Designing a minibinder against a Paenibacillus helix-turn-helix regulator

The target, a helix-turn-helix transcriptional regulator from Paenibacillus sp. 481, or possibly one domain of it, has this sequence: MIEPRNWLIRCRGSRTQIEVAQLSLIQRSSYSNIERGRRDPSVSVAKRIGQALGFQWQRFFEGSDAIDCDRVEAVLTRDKHSRLTNTTISL

The starting design is a minibinder of 86 residues: DNNLFGENSPANIILKAFIRYIIRLGKAILASGKASEDEREIAEGQIEELELYLNDPDKTDQDRRDAAFYAIFAFARLLAIYRRIQ

Modelled complex:
């Protein structure tokens, strides 16, 4: 089922879609479709958006509502020193 | 520590075969004529991403790890579509 990525809307916060698209080097329409859940980003685009908004690109593919931007930012700062502690691949 | 996804590793051989299978699944979904517009967009985008990955001659180890992660979720999404249109 195709649903908006509400977690991404929250991560964007007060920034406009145009601003995020510019930071991510993609068109606003592409960003809008990704935010609405109508399109999955490429890995490259996911990384650029994640870097712009402060979350790991894998978030696009893990499903809904796990972590908001404030928590992700704190985790990323801490996890630079423990990058191997939680790397579990499902398969 | 060990590079499980090095260019000549068994895991990379398996990854490439899995990716080729995913591409075949996506193409089968598109050929069915039963996918919705949104489902077609998903399948087309995933096929394009995975074909670009396979055709890139300069993959890094990080590229392979990223592709493995992406492929798992791409497969799950395409399988759900495939089962829906049966």

The site on the target combines a charged loop, running from Gly37 through Arg38, Arg39, Asp40 and Pro41 to Ser42, with a helical surface bearing Val43, Lys47, Trp57, Gln58, Phe61 and Glu62. The target's Ile2 and Arg5 lie alongside. The binder meets the loop mainly with its second helix and the helical surface with its third. Every structure and outcome here is computed, with no experiment behind it. Each round changes the best design so far and is compared with it.

We begin with leucine in place of the binder's Phe69 and histidine in place of its Tyr70. If these are introduced, binding is predicted to weaken greatly. Phe69 rests against the target's Trp57, Gln58, Phe61 and Glu62, and Tyr70 against its Val43 and Phe61. The variant cannot be placed reliably on the target. Shrinking this aromatic pair plausibly costs hydrophobic contact, though we cannot divide the blame.

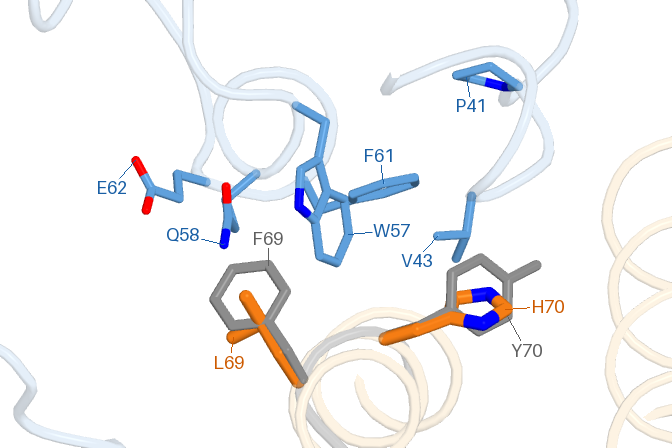
Leucine at 69 and histidine at 70 are overlaid on the earlier pose near the target's Val43, Trp57 and Phe61, with old side chains gray, new ones orange and target residues blue. Each close-up shows one of several predicted models, with close polar atoms joined by dashes; the description keeps to bonds found in a majority of the models.

Next comes lysine in place of the binder's Arg77, and the model reports essentially unaltered binding. Arginine forms a salt bridge with the target's Asp40 while sitting near the like charge of its Arg5. Lysine keeps the bridge and avoids that close approach, for no net gain. Either positive side chain seems to serve, and arginine stays.

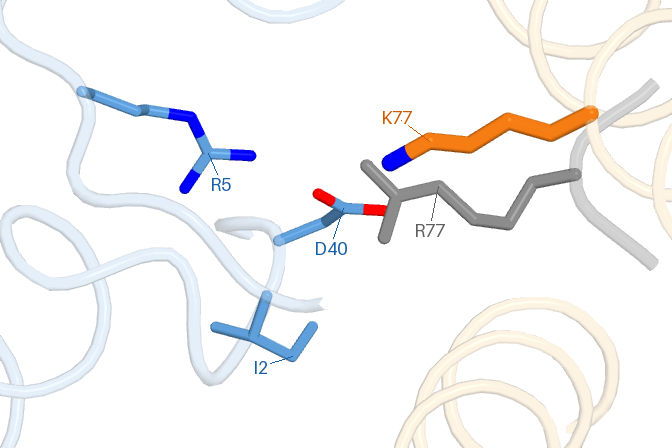
Lysine replaces Arg77, shown with the target's Ile2, Arg5 and Asp40.

Swapping in glutamate in place of Asp38, on the second helix, is expected to leave an about equally good binder. Aspartate touches the target's Ile2 and pairs with its Arg38. The longer glutamate keeps the Ile2 contact but loses the salt bridge, which suggests the bridge is dispensable at this stage. We keep aspartate.

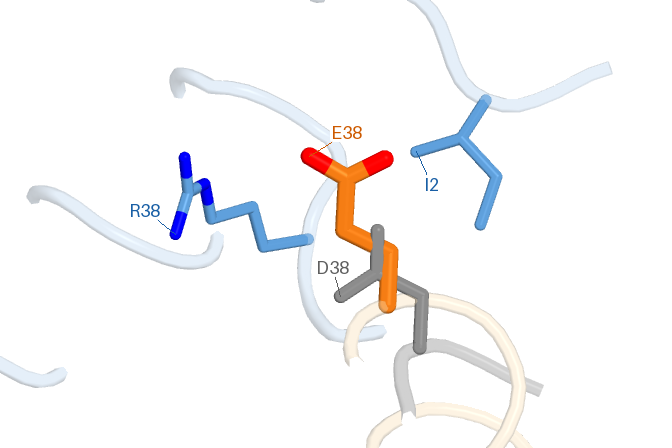
Glutamate replaces the binder's Asp38, beside the target's Ile2 and Arg38.

In this model, lysine in place of Asp66, on the third helix, appears to leave the design far worse at binding. Aspartate pairs with the target's Lys47 and leans on its Trp57. With lysine, the model finds no dependable arrangement of the complex. The likely reason is that an attraction to Lys47 becomes a repulsion.

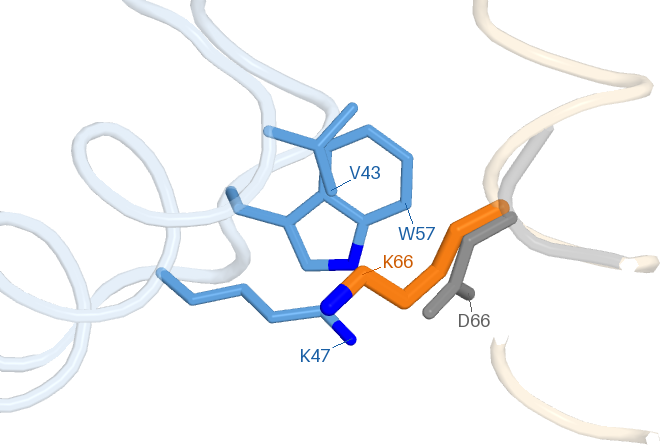
Lysine in place of Asp66 is overlaid on the earlier pose, with the target's Val43, Lys47 and Trp57.

Introduced together into the binder, lysine in place of Glu49 and aspartate in place of Phe69 give a lower predicted affinity. Glu49 touches the target's Ser42 and hydrogen bonds to the backbone of its Val43, a bond lysine's side chain could not accept. Aspartate at 69 would set a charge against the target's aromatic rings and near its Glu62. The variant's position is uncertain, and either substitution could be responsible.

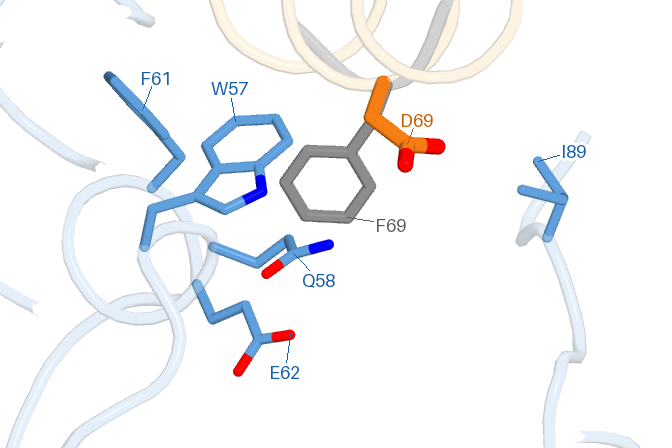
Aspartate in place of Phe69 is overlaid on the earlier pose, with the target's Trp57, Gln58, Phe61 and Glu62.

If asparagine alone is introduced in place of the binder's Phe69, binding is predicted to fall sharply. The model again cannot settle on a placement, and this time a single substitution is responsible. A small polar amide presumably cannot stand in for a phenyl ring against the target's Trp57 and Phe61.

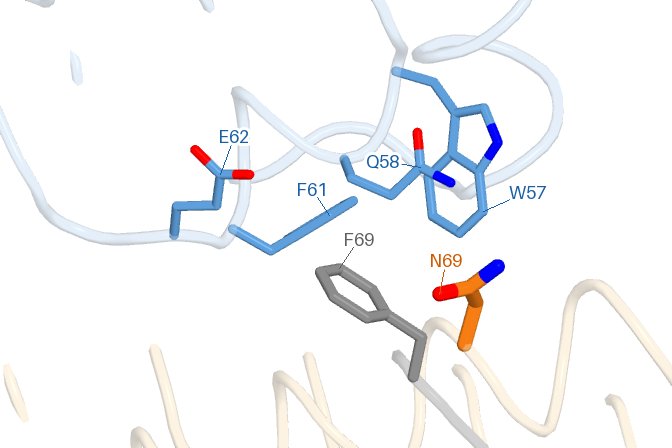
Asparagine replaces Phe69, shown with the target's Trp57, Gln58, Phe61 and Glu62.

For lysine in place of the binder's Gln46 together with glutamate in place of its Asp66, the model returns much the same binding. Gln46 only grazes the target's Asp40, whereas lysine forms a salt bridge with it. Glutamate preserves the contacts with the target's Lys47 and Trp57, and the binder shifts somewhat. So an added salt bridge need not bring a gain, and position 66 seems to accept either acid. Neither substitution is kept.

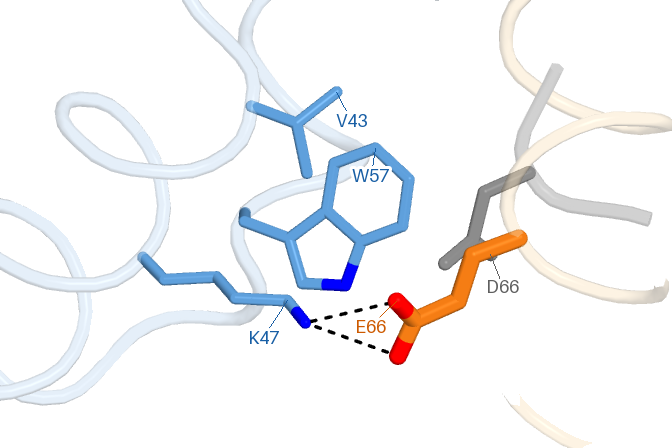
Glutamate replaces Asp66, shown with the target's Val43, Lys47 and Trp57.

Swapping in tryptophan in place of the binder's Phe69 is expected to make a weaker binder. Phenylalanine's fit against the target's Trp57 and Phe61 gives way to a complex the model is unsure of. Being aromatic is apparently not enough here, and the larger ring system may simply not fit.

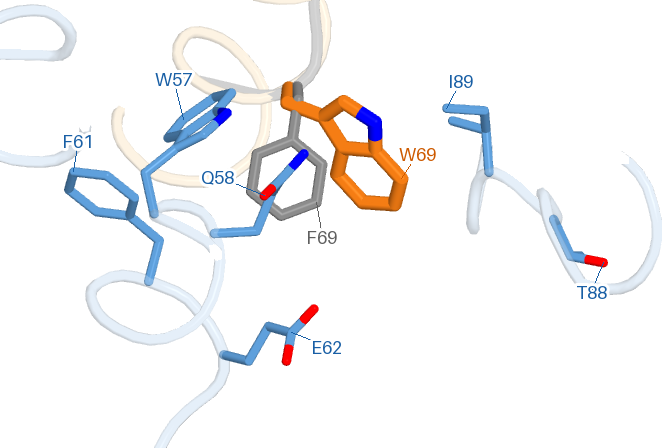
Tryptophan in place of Phe69 is overlaid on the earlier pose, with the target's Trp57, Gln58, Phe61 and Glu62.

In this model, tyrosine in place of Phe73, on the third helix, appears to leave the design better at binding. Phenylalanine lies against the target's Phe61 and Glu62. Tyrosine keeps Phe61, gives up Glu62, and both touches and hydrogen bonds to the target's Asp40. A ring with a polar tip seems well suited to this border between hydrophobic surface and charged loop. This becomes the best design so far.

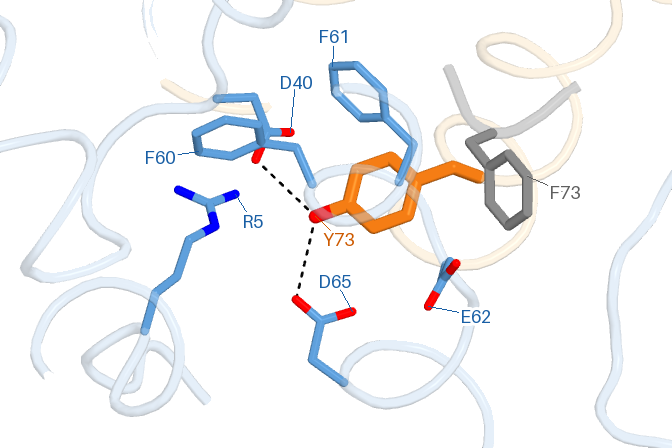
Tyrosine replaces Phe73, shown with the target's Arg5, Asp40, Phe61 and Glu62.

Introduced into that binder, lysine in place of Tyr73 gives a predicted affinity that is about conserved. Lysine loses the contacts with the target's Asp40 but still lies against its Phe61. That particular hydrogen bond is therefore not essential. Perhaps what counts is a long nonpolar body with a polar end, which both residues offer. Tyrosine stays.

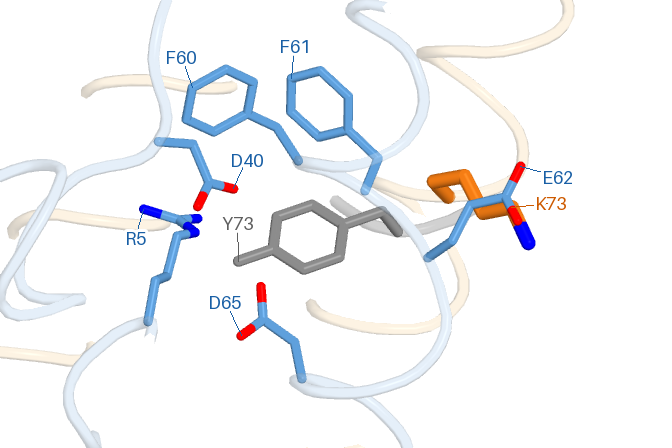
Lysine replaces Tyr73, shown with the target's Arg5, Asp40, Phe61 and Glu62.

If methionine is introduced in place of the binder's Ile14 and alanine in place of its Glu41, binding is predicted to improve greatly. Position 14, on the first helix, has no consistent contact with the target before or after. Glu41 forms a salt bridge with the target's Arg39, which alanine only brushes. Meanwhile the binder's Ile42 comes to rest on the target's Arg38, and its Tyr73 gains a hydrogen bond to the target's Arg5. Removing glutamate may let the helix settle against the loop, but methionine could contribute indirectly. Both substitutions go forward in the best design so far.

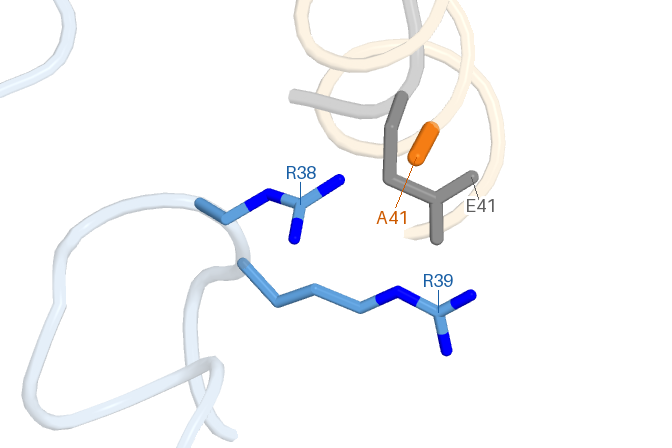
Alanine replaces the binder's Glu41, beside the target's Arg38 and Arg39.

For tyrosine in place of the binder's Phe69 with serine in place of its Tyr70, the model reports impaired binding. The binder shifts, and position 69 leaves the target's Trp57, Gln58 and Phe61 to barely reach its Val43. Serine touches the target's Ser42 and bonds to its Val43 backbone, but has no contact with Phe61. The binder's Glu49 loses its own bond to that backbone. New salt bridges from the binder's Glu37 and Glu48 to the target's Arg38 and Arg39 apparently cannot repay the lost aromatic packing.

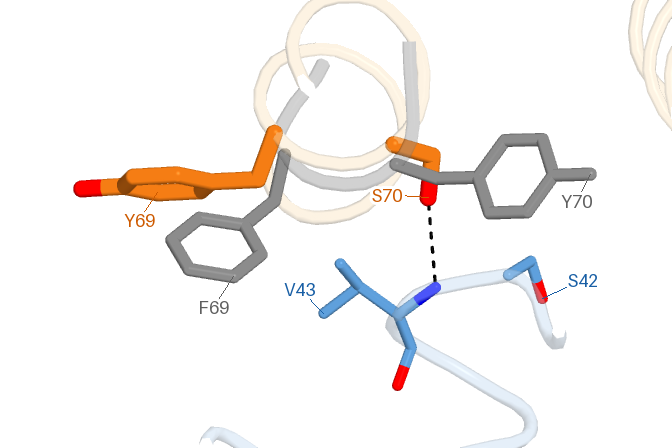
Tyrosine at 69 and serine at 70 appear with the target's Ser42 and Val43, the old binder overlaid on the new pose.

Swapping in asparagine in place of the binder's Phe69 and isoleucine in place of its Tyr73 is expected to leave a far weaker binder. Both rings that they replace touch the target's Phe61, and isoleucine cannot make tyrosine's hydrogen bonds to the target's Arg5 and Asp40. No trustworthy placement emerges. Asparagine was already very damaging alone, so we learn little about isoleucine.

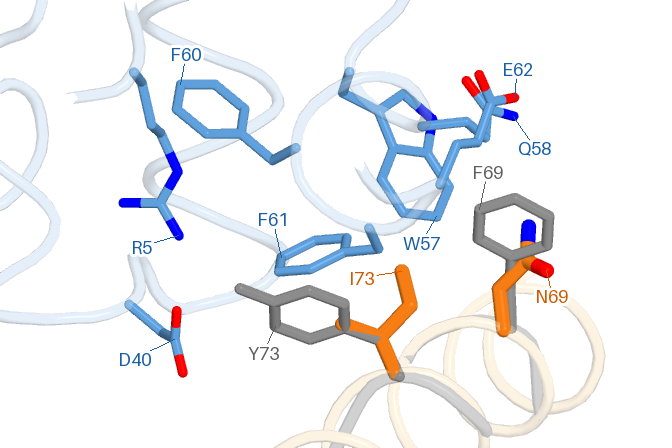
Asparagine at 69 and isoleucine at 73 are overlaid on the earlier pose, with the target's Arg5, Asp40, Trp57 and Phe61.

In this model, glutamine in place of the binder's Tyr73 with asparagine in place of its Arg77 appears to leave the design worse at binding. Both original residues hold the target's Asp40, and Arg77 also bonds to the backbone of its Gly37. The variant sits in a different pose altogether, with glutamine bonded to the backbone of the target's Gln22 and asparagine just reaching its Leu25. Together, these residues seem to help fix where the binder docks.

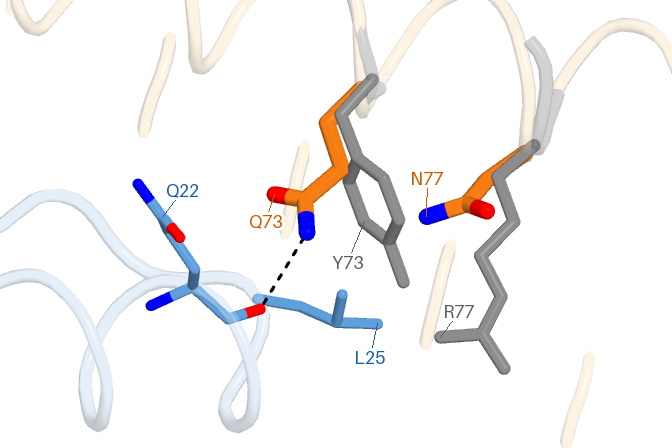
Glutamine at 73 and asparagine at 77 appear with the target's Gln22 and Leu25, the old binder overlaid on the new pose.

Introduced into the binder, aspartate in place of Glu39 and tyrosine in place of Phe69 give a much lower predicted affinity. Neither acid at 39 makes lasting contact with the target, and tyrosine touches the target's Trp57, Gln58 and Phe61 just as phenylalanine does. These local contacts do not explain the drop. Farther away, the binder's Asp38 and Ile42 lose their packing on the target's Arg38, Ile42 moves to its Arg39, and the bond from the binder's Tyr73 to the target's Arg5 disappears. We cannot say which substitution causes this.

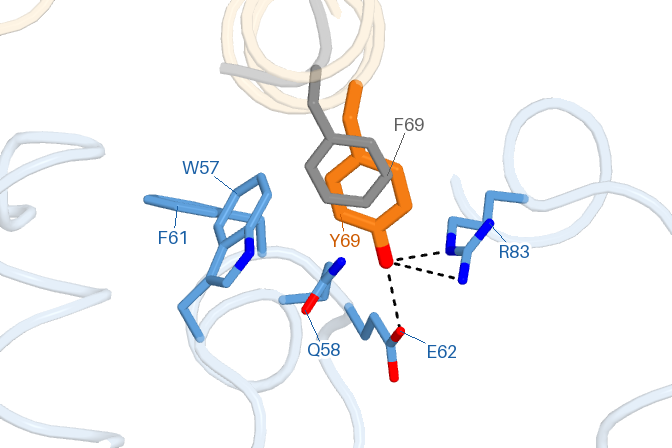
Tyrosine replaces Phe69, shown with the target's Trp57, Gln58, Phe61 and Glu62.

If phenylalanine is introduced in place of the binder's Ile42, binding is predicted to weaken greatly. Isoleucine lies against the target's Arg38, while phenylalanine meets its Asp40 instead, and the binder shifts. The binder's Asp38 loses its packing on Arg38, and its Gln46 and Tyr73 lose hydrogen bonds to the target's Asp40 and Arg5, respectively. The ring is probably too bulky for this spot beside the loop.

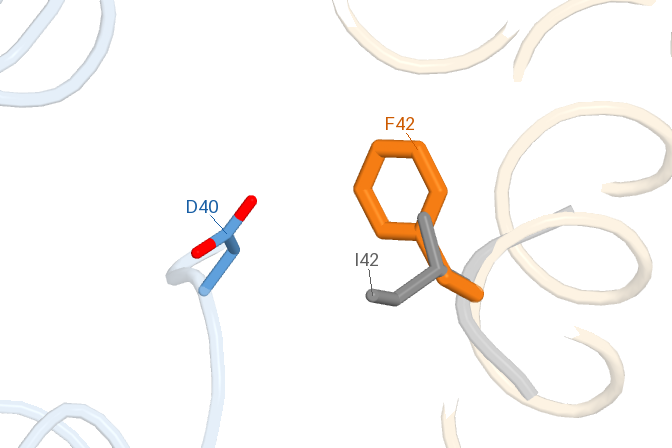
Phenylalanine replaces Ile42 beside the target's Asp40, with the old binder overlaid on the new pose.

For histidine in place of Gln46, on the second helix, the model reports improved binding. Glutamine by now hydrogen bonds to the target's Asp40, and histidine keeps such a bond while also pressing against that residue. The binder's Arg77 gives up its packing on Asp40, retains the salt bridge, and gains a hydrogen bond to the backbone of the target's Met1. A compact ring that both bonds and packs may offer more than flexible glutamine or lysine. Histidine joins the best design so far.

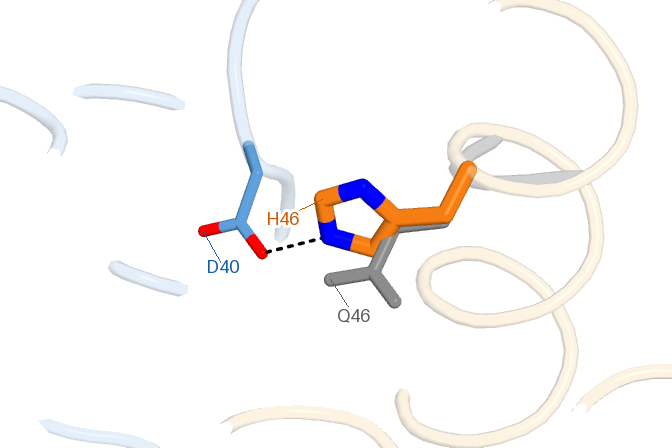
Histidine replaces Gln46 beside the target's Asp40.

Swapping in tryptophan in place of the binder's Asp38 is expected to leave a much weaker binder. Aspartate now forms salt bridges with the target's Arg38 and Arg39. Tryptophan still touches the target's Ile2 and Arg38 but cannot make those bridges. The binder shifts, its Ala41 and Ile42 come away from the arginines, and its Tyr73 loses the bond to the target's Arg5. Since glutamate was tolerated earlier without its bridge, added bulk may matter as much as lost charge.

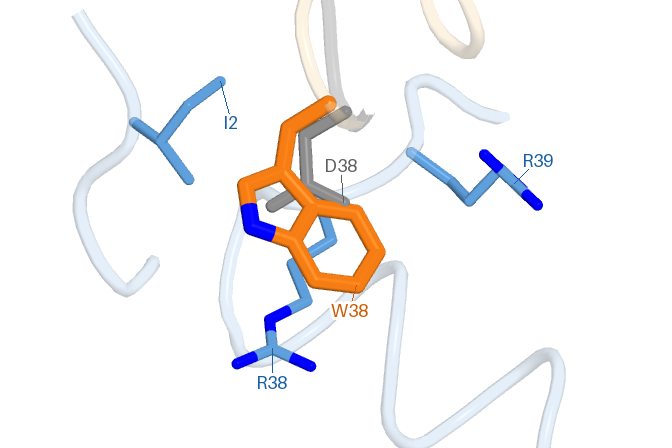
Tryptophan replaces the binder's Asp38, shown with the target's Ile2, Arg38 and Arg39.

In this model, glutamine in place of the binder's Ala41 appears to leave the design no better or worse at binding. Both side chains rest against the target's Arg39. Glutamine is about the size of the original glutamate, so smallness alone is unlikely to explain the earlier gain. Losing the charge, or the accompanying methionine, may matter more. Alanine stays.

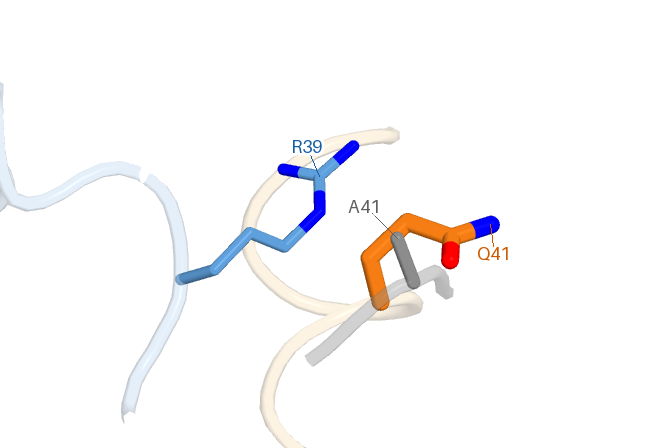
Glutamine replaces Ala41 beside the target's Arg39.

The best design overall carries Met14, Ala41, His46 and Tyr73. It is predicted to bind far better than the start, and the model is confident of its interface. Here is its sequence: DNNLFGENSPANIMLKAFIRYIIRLGKAILASGKASEDERAIAEGHIEELELYLNDPDKTDQDRRDAAFYAIYAFARLLAIYRRIQ

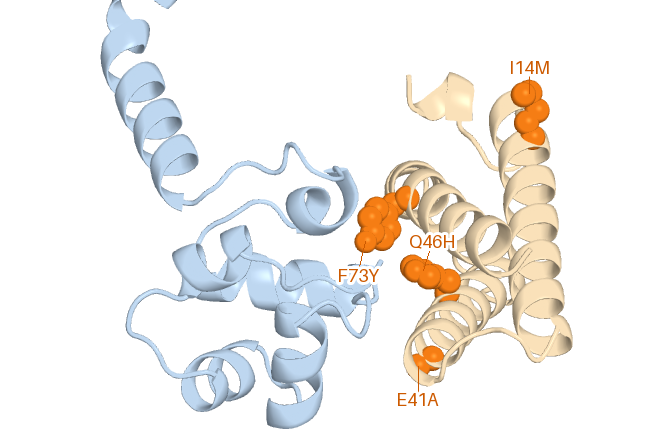
The final complex has the target in pale blue and the binder in pale orange, with side chains that differ from the start as orange spheres.

So what does this target want? On the binder's third helix, the predictions favor phenylalanine at 69 against the target's Trp57 and Phe61, since every variant that changes it fares worse. Tyrosine at 70, on the target's Val43 and Phe61, is worth keeping, though it is never changed alone. Position 66 wants an acid facing the target's Lys47. Around the target's Asp40, the predictions favor histidine at binder position 46, tyrosine at 73 and a positive charge at 77, with lysine tolerated at either of the latter two.

Along the target's loop, they favor an acid at binder position 38, a neutral alanine or glutamine at 41, and isoleucine at 42 against the target's Arg38. Glu49 supplies a hydrogen bond to the target's Val43 backbone, although its worth, like that of the binder's Met14, is never tested separately. They argue against bulky rings at 38 and 42, a positive charge at 66, and small polar residues or tryptophan at 69. Above all, they favor preserving close packing over collecting extra salt bridges.